The target is a minor capsid protein from Ligilactobacillus, possibly a single domain of it: MIDLEERLQEAITSANLDLPTELYSGYLSGLDTPELRLMLLPGSQTIEEDMVGNKTRQFLAEVRMRDDDESRIQDTLYKIASFLDSEAFNLQSGNSSFTFTDLTITDFPHLIYADEGGKLIYTLDFSLTVDTYANGKD

The starting binder is a nanobody of 118 residues: EVQLQASGGGLVQPGGSLRLSCAASGIDLSLFIFSWYRQAPGKQREVVATILVDGTTFYQDSVEGRFTISRDMAKNTVYLQMNSLKPEDTAVYFCNAKKPFNSGLKYWGQGTQVTVSS

Backbone model:
């Protein structure tokens, strides 16, 4: 089992970014403000495969934030984006299921939903490129 | 035309301190991410400290609490204050500048040698 999402959540939470709320994996509940969620989208795209079945794979990920303070949303998501883009960001599998090679911000923080109560949802979208192995160890 | 000039290395005893400087020319310090790397003989180059455009800092676990990265915008210079130096900190130290969200715009300085020994 690839542990990419767990390592990604740990990397962001351990970076001491002074986030206004805890970052949890999964979907926004819609019950809290501020609420911050990380999700690795299901599936992956194989970019390259060698003769023994080692693969270069691309995963899509998003960080979504729900809040009624738009400045806090933008500050929070751009802080996360800046960390992910920096030389300080790296991922290492805890079970040798992947080797991290690259992260690309695909969409900078932007609004995806606004409700009648003044709550806003923004998303930060990015991709992760990793190598996986044909006889991968769990 | 872009140059990063690293300086301040030297020989120091264990427990001592050094301050490295990276003077930038040809770029605006306020628009770039800066990192200090080090490379010991026979080892891969590794990042030890990073400062983002907004001033947020990150450190490798082995140097956190001992090293401090900082900037002087008026002098267009980045510093690495290294305290409580240990023999394992011996390496050539390099500075690096990266434009945020632009993977093709990176610059490297020449290294400065730091040696920690009795």
């Amino acid at each position: 089992m690839i542990d990419l999402e767990e390592r990604l959540q740990e990397a962001i939470t351990s970076a001491n970014l002074d986030l206004p709320t805890e970052l949890y994996s999964g979907y926004l509940s819609g019950l809290d403000t501020p609420e911050l969620r990380l999700m690795l989208l299901p599936g992956s795209q194989t970019i390259e495969e060698d003769m023994v079945g080692n693969k270069t794979r691309q995963f899509l990920a998003e960080v979504r934030m729900r809040d009624d303070d738009e400045s806090r949303i933008q500050d929070t998501l751009y802080k996360i984006a800046s960390f992910l883009d920096s030389e300080a960001f790296n991922l290492q599998s805890g079970n040798s299921s992947f080797t991290f090679t690259d992260l690309t911000i695909t969409d900078f923080p932007h609004l995806i939903y606004a409700d009648e109560g003044g709550k806003l949802i923004y998303t930060l979208d990015f991709s992760l490129t990793v190598d996986t192995y044909a006889n991968g160890k769990d | 035309e872009v140059q990063l000039q690293a300086s301040g290395g030297g020989l120091v005893q264990p427990g001592g301190s050094l301050r490295l400087s990276c003077a930038a020319s040809g770029i605006d310090l306020s628009l770039f991410i800066f990192s200090w790397y080090r490379q010991a003989p026979g080892k891969q180059r590794e990042v030890v400290a990073t400062i983002l455009v907004d001033g947020t800092t990150f450190y490798q676990d082995s140097v956190e609490g001992r090293f401090t990265i900082s900037r002087d915008m008026a002098k267009n210079t980045v510093y690495l204050q290294m305290n409580s130096l240990k023999p394992e900190d011996t390496a050539v130290y390099f500075c690096n500048a990266k434009k945020p969200f632009n993977s093709g715009l990176k610059y490297w300085g020449q290294g400065t040698q730091v040696t920690v020994s009795s």

Numbering runs sequentially along each chain and follows no antibody scheme. All structures and binding outcomes here are computational estimates, and none has been measured.

The site on the target centres on the stretch from Ala81 to Ala88, which includes the acidic Asp85 and Glu87. In the starting model, binder Lys98 forms a salt bridge with Asp85, while binder Lys106 pairs with Glu87 and framework Tyr37 hydrogen-bonds to it. Binder Phe58 and Phe101 each cover a patch that includes nonpolar side chains. Each candidate is compared with the parent sequence, meaning the best design so far.

## Candidate 1: K98R

K98R, applied to this binder, yields a looser predicted binder. In the parent sequence, this CDR3 lysine pairs with target Asp85. Arginine keeps the charge, yet the variant has no reliable modelled pose, so charge alone seems insufficient here.

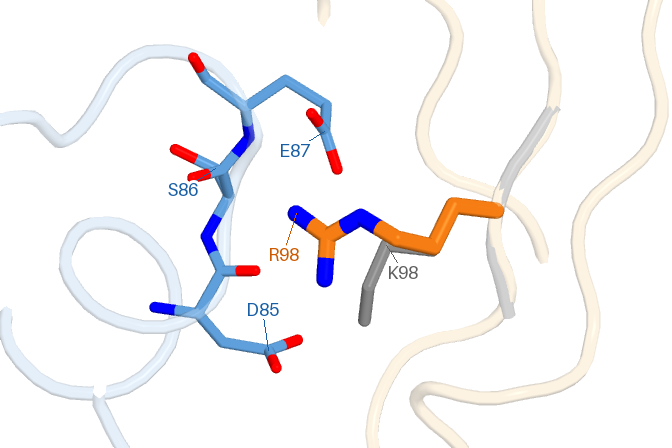
K98R laid onto the parent's pose, with the old side chain in gray, the new one in orange, and target Asp85, Ser86 and Glu87 in blue. These views use one predicted model apiece and draw its polar contacts as dashes; some don't hold up in repeat predictions, and the text doesn't count them.

## Candidate 2: F58W

The F58W variant shows reduced predicted binding. Binder Phe58, in CDR2, rests against target Ala15, Leu17, Phe83 and Ala88. With tryptophan the complex becomes uncertain, perhaps because the larger ring system does not fit this hydrophobic patch.

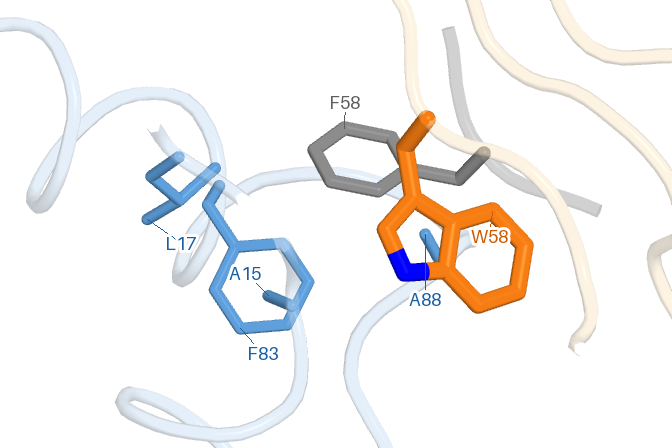
F58W beside target Ala15, Leu17, Phe83 and Ala88.

## Candidate 3: F101M

Swap in F101M and the binder is expected to end up weaker. Phe101 in CDR3 contacts target Ala81, Ser82, Asp85, Ile105 and Phe108, and its backbone hydrogen-bonds to Asp85. Methionine gives no dependable pose, suggesting that a flexible hydrophobic chain is a poor substitute for a flat ring.

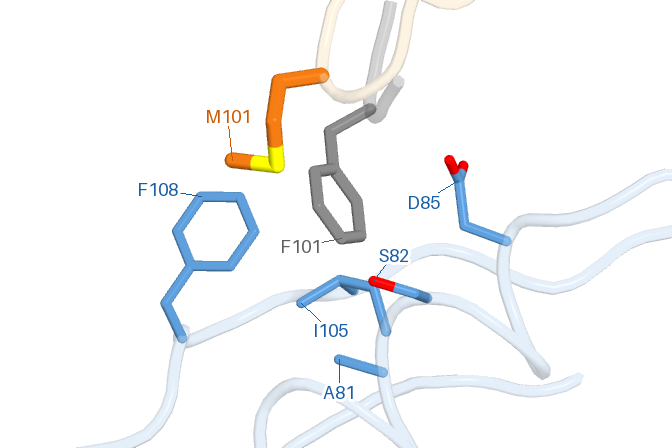
F101M overlaid on the parent's pose, with target Ala81, Ser82, Asp85, Ile105 and Phe108.

## Candidate 4: L105Q

L105Q yields a looser binder in the prediction. The binder's Leu105, in CDR3, has no consistent contact with the target, yet glutamine leaves the docking uncertain. The contacts do not explain this, though an effect on loop shape is possible.

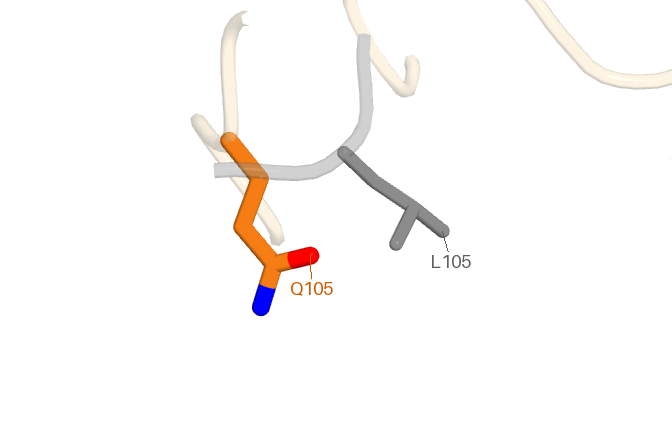
L105Q, with no target residue close enough to draw.

## Candidate 5: P100N

The P100N variant shows weaker computed binding. Pro100 in CDR3 only grazes target Asp85, but the asparagine variant cannot be placed with confidence. Proline restricts the backbone, so it may help position its binder neighbour Phe101.

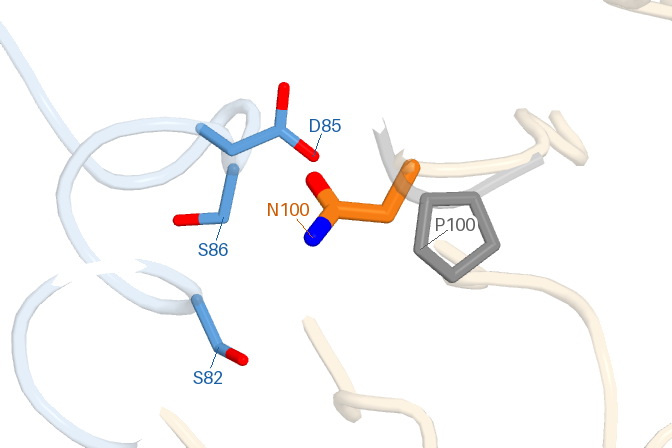
P100N laid onto the parent's pose, near target Ser82, Asp85 and Ser86.

## Candidate 6: F101K

Swap in F101K and predicted binding falls. The binder loses the ring that lies against target Ile105 and Phe108, and no convincing pose emerges. Although target Asp85 is close, this partly nonpolar surface probably suits a charged side chain poorly.

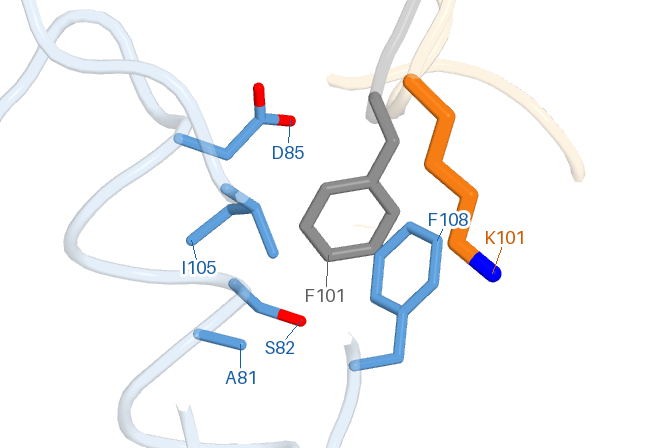
F101K overlaid on the parent's pose, among target Ala81, Ser82, Asp85, Ile105 and Phe108.

## Candidate 7: L52F

L52F, applied to the parent sequence, is predicted to loosen binding. Leu52 in CDR2 sits against target Ser82, whereas the phenylalanine variant has no reliable placement. A rigid ring may be too bulky against the target helix.

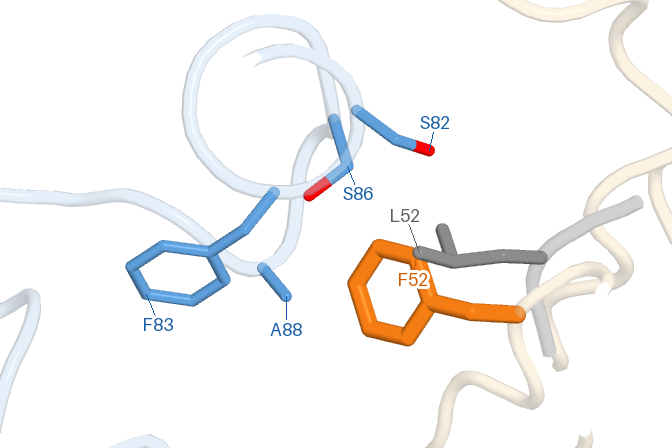
L52F with target Ser82, Phe83, Ser86 and Ala88.

## Candidate 8: K98Y

The K98Y variant shows reduced binding in the model. Tyrosine cannot reproduce the salt bridge from binder Lys98 to target Asp85, and the pose becomes doubtful. Losing a positive charge beside an acidic surface is a likely cause.

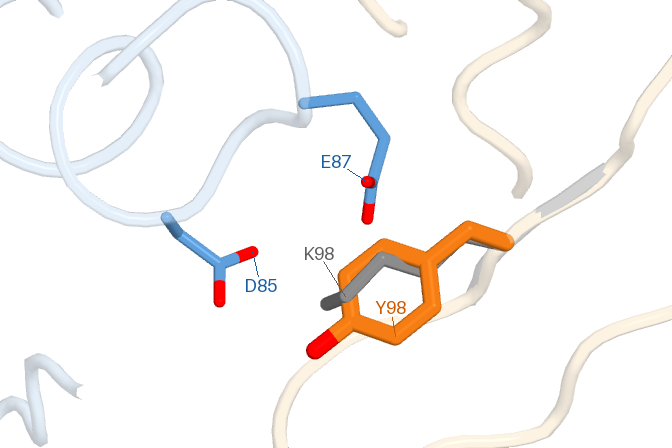
K98Y laid onto the parent's pose, with target Asp85 and Glu87.

## Candidate 9: L52V

Swap in L52V and the binder is predicted to end up weaker. No trustworthy pose results, and valine may be too short to reach target Ser82 as leucine does. Since a larger and a smaller side chain both lose, binder position 52 appears sensitive to size and shape.

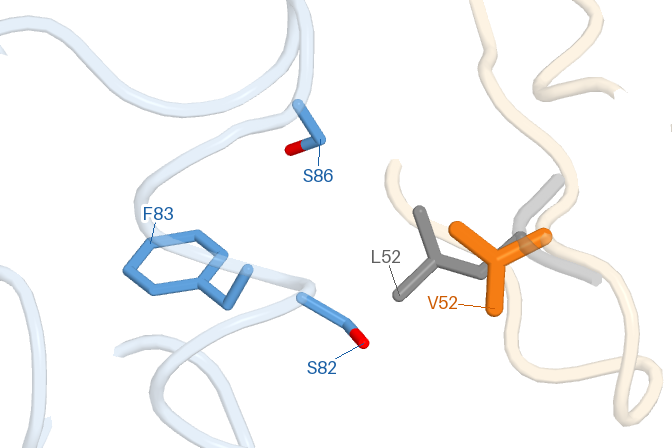
L52V overlaid on the parent's pose, near target Ser82, Phe83 and Ser86.

## Candidate 10: T50V

T50V yields a tighter predicted binder. Thr50 in CDR2 merely brushes target Ser86, Glu87 and Ala88, while valine settles against Glu87 and Ala88. The swap trades a hydroxyl for a methyl at nearly constant size, which plausibly suits the alanine and the carbon chain of the glutamate. Val50 joins the parent sequence.

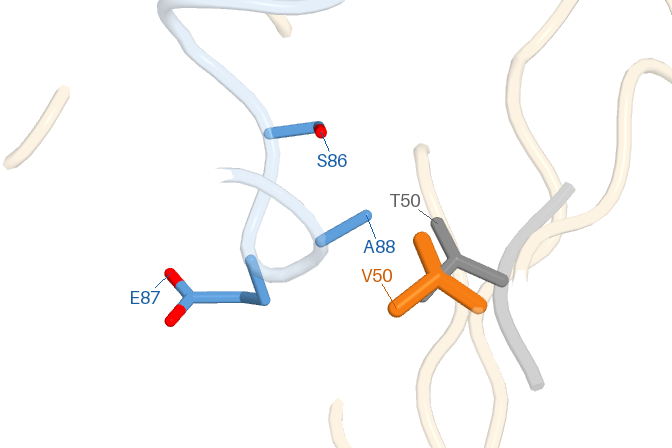
T50V beside target Ser86, Glu87 and Ala88.

## Candidate 11: S35K

The S35K variant shows greatly reduced predicted binding. Ser35 in CDR1 makes only faint contact with target Glu87. Lysine could in principle pair with that acid, but the model finds no credible pose, possibly because a long side chain has no room here.

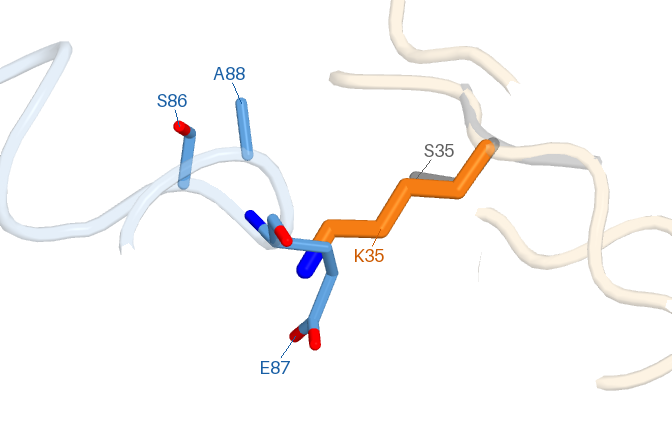
S35K laid onto the parent's pose, with target Ser86, Glu87 and Ala88.

## Candidate 12: K98R

Swap in K98R, now alongside Val50, and the binder is predicted to end up stronger. Lysine pairs only with target Asp85. Arginine's broad guanidinium group bridges both Asp85 and Glu87, and the residue also hydrogen-bonds to the Asp85 backbone. These gains apparently outweigh the loss of binder Tyr37's hydrogen bond to Glu87.

This candidate differs from the first only by T50V, so the value of a swap can depend on the sequence around it. Arg98 is carried forward.

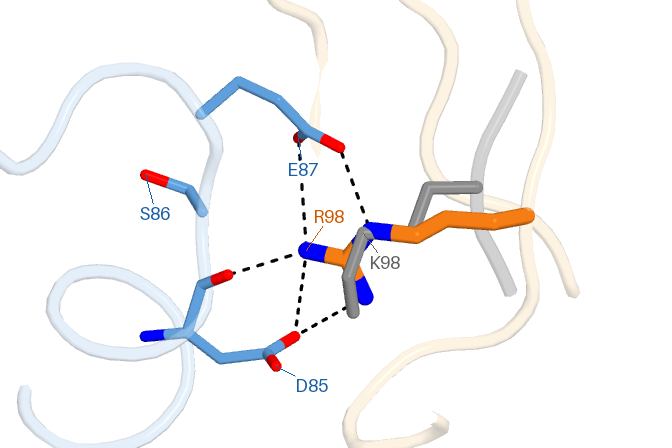
K98R with target Asp85, Ser86 and Glu87.

## Candidate 13: F101V

F101V yields a far looser binder in the prediction. Valine is probably too small to span the target surface that the ring covers, from Ala81 across to Phe108, and the docking becomes unreliable. Like methionine and lysine, it fails to replace binder Phe101.

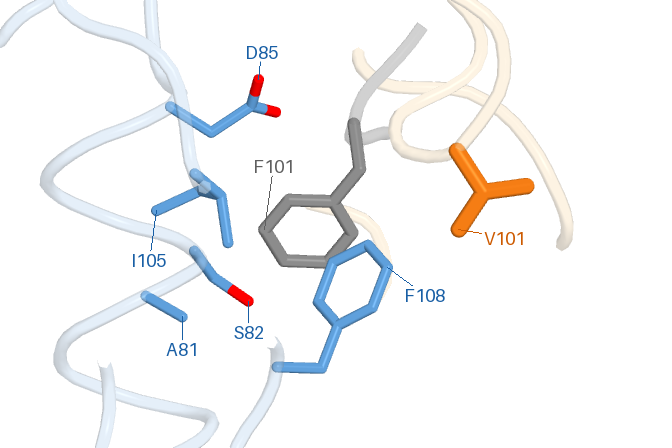
F101V overlaid on the parent's pose, with target Ala81, Ser82, Asp85, Ile105 and Phe108.

## Candidate 14: R98N

The R98N variant shows sharply reduced computed binding. Asparagine lacks the charge and reach with which binder Arg98 engages target Asp85 and Glu87, which likely explains why no dependable complex is modelled.

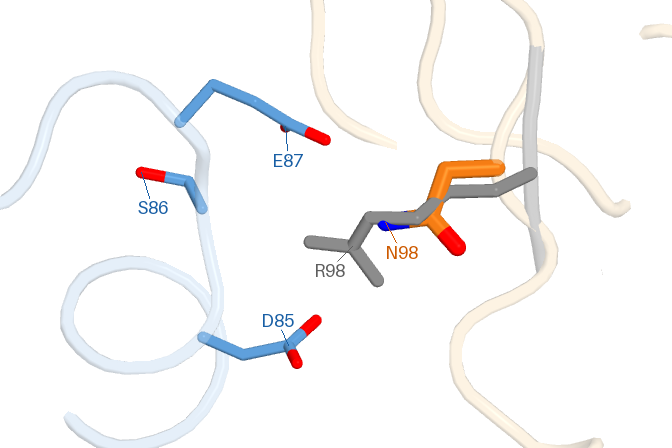
R98N laid onto the parent's pose, near target Asp85, Ser86 and Glu87.

## Candidate 15: K106R

Swap in K106R and the binder is expected to bind much like the parent sequence. By this stage, Lys106 in CDR3 no longer holds a steady target contact. Arginine restores the salt bridge to target Glu87, but may add little because binder Arg98 already engages that acid. Lys106 stays.

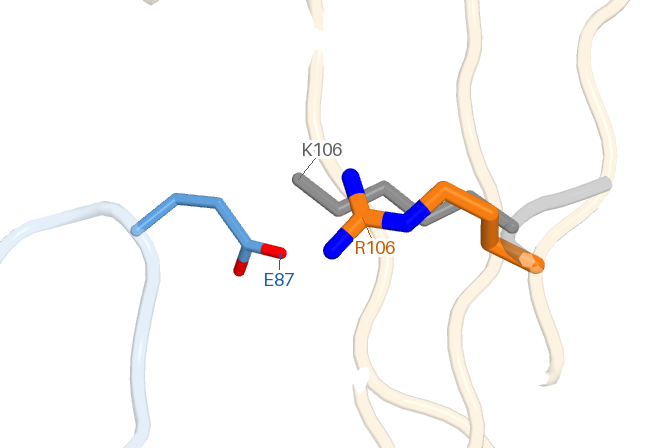
K106R beside target Glu87.

## Candidate 16: I33N

I33N, applied to this binder, yields tighter predicted binding. Ile33 in CDR1 lightly touches target Asp85 and Glu87, and asparagine only skims Asp85, so its own contacts do not explain the gain. A polar side chain may simply be better tolerated beside these charges. Asn33 enters the parent sequence.

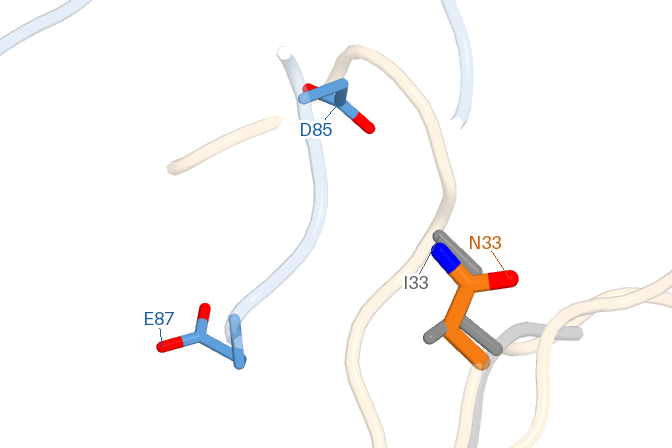
I33N with target Asp85 and Glu87.

## Candidate 17: T56D

The T56D variant shows essentially unchanged predicted binding. Thr56 in CDR2 has no regular partner on the target, while aspartate forms a salt bridge with target Lys79. Such a pair may barely repay the cost of stripping water from its charges. Thr56 is retained.

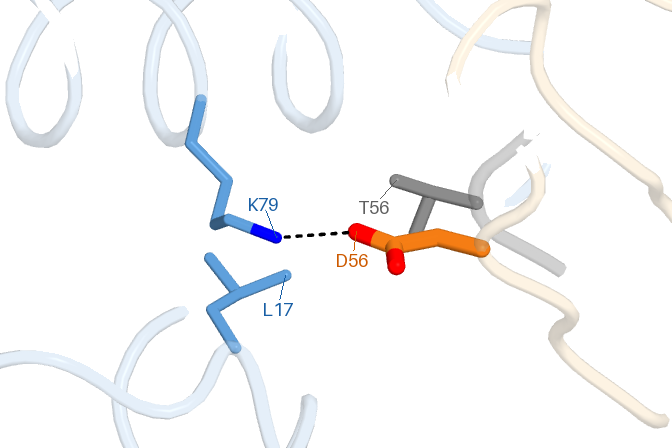
T56D near target Leu17 and Lys79.

## Candidate 18: P100H

Swap in P100H and the binder is predicted to end up much weaker. Proline's glancing contact with target Asp85 gives way to histidine lying against Ser82. Next door, binder Phe101 gains contact with target Tyr78 and loses Ile105. Together with P100N, this suggests that proline helps hold the ring in place.

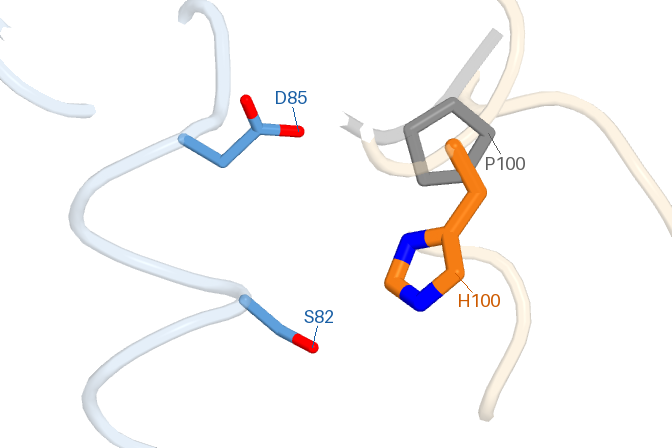
P100H beside target Ser82 and Asp85.

## What this target wants

The best design overall carries I33N, T50V and K98R: EVQLQASGGGLVQPGGSLRLSCAASGIDLSLFNFSWYRQAPGKQREVVAVILVDGTTFYQDSVEGRFTISRDMAKNTVYLQMNSLKPEDTAVYFCNARKPFNSGLKYWGQGTQVTVSS

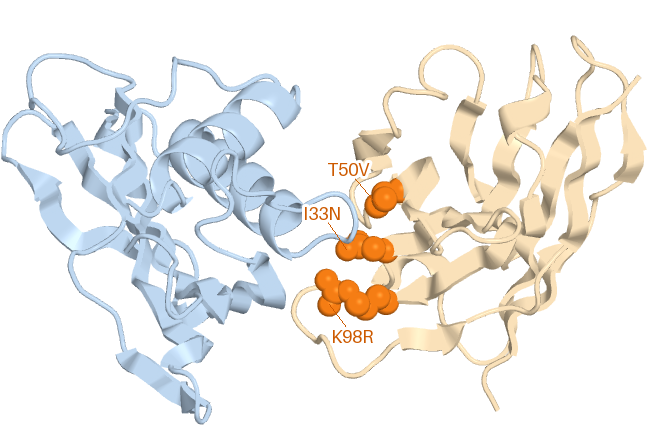
The whole final complex, with the target in pale blue, the binder in pale orange, and side chains that differ from the start as orange spheres.

This design is predicted to bind far better than the starting nanobody, and its interface is modelled with confidence.

The predictions favor a long, positive side chain at binder position 98, facing target Asp85 and Glu87. Arginine does best there once the small, nonpolar Val50 is present. Binder Tyr37 supports this acidic centre, with its hydrogen bond to Glu87 present again in the final model.

Around that centre, the predictions favor closely fitted hydrophobic groups: binder Phe58 on target Ala15, Leu17, Phe83 and Ala88, binder Leu52 on target Ser82, and binder Phe101 reaching from the target helix to Ile105 and Phe108. They also favor binder Asn33, Pro100 and Leu105, despite little or no direct contact.

They argue against resizing binder residue 52, enlarging Phe58, replacing the ring at 101, neutralizing position 98 or putting lysine at 35. Extra salt bridges from binder positions 56 and 106 bring no clear predicted benefit.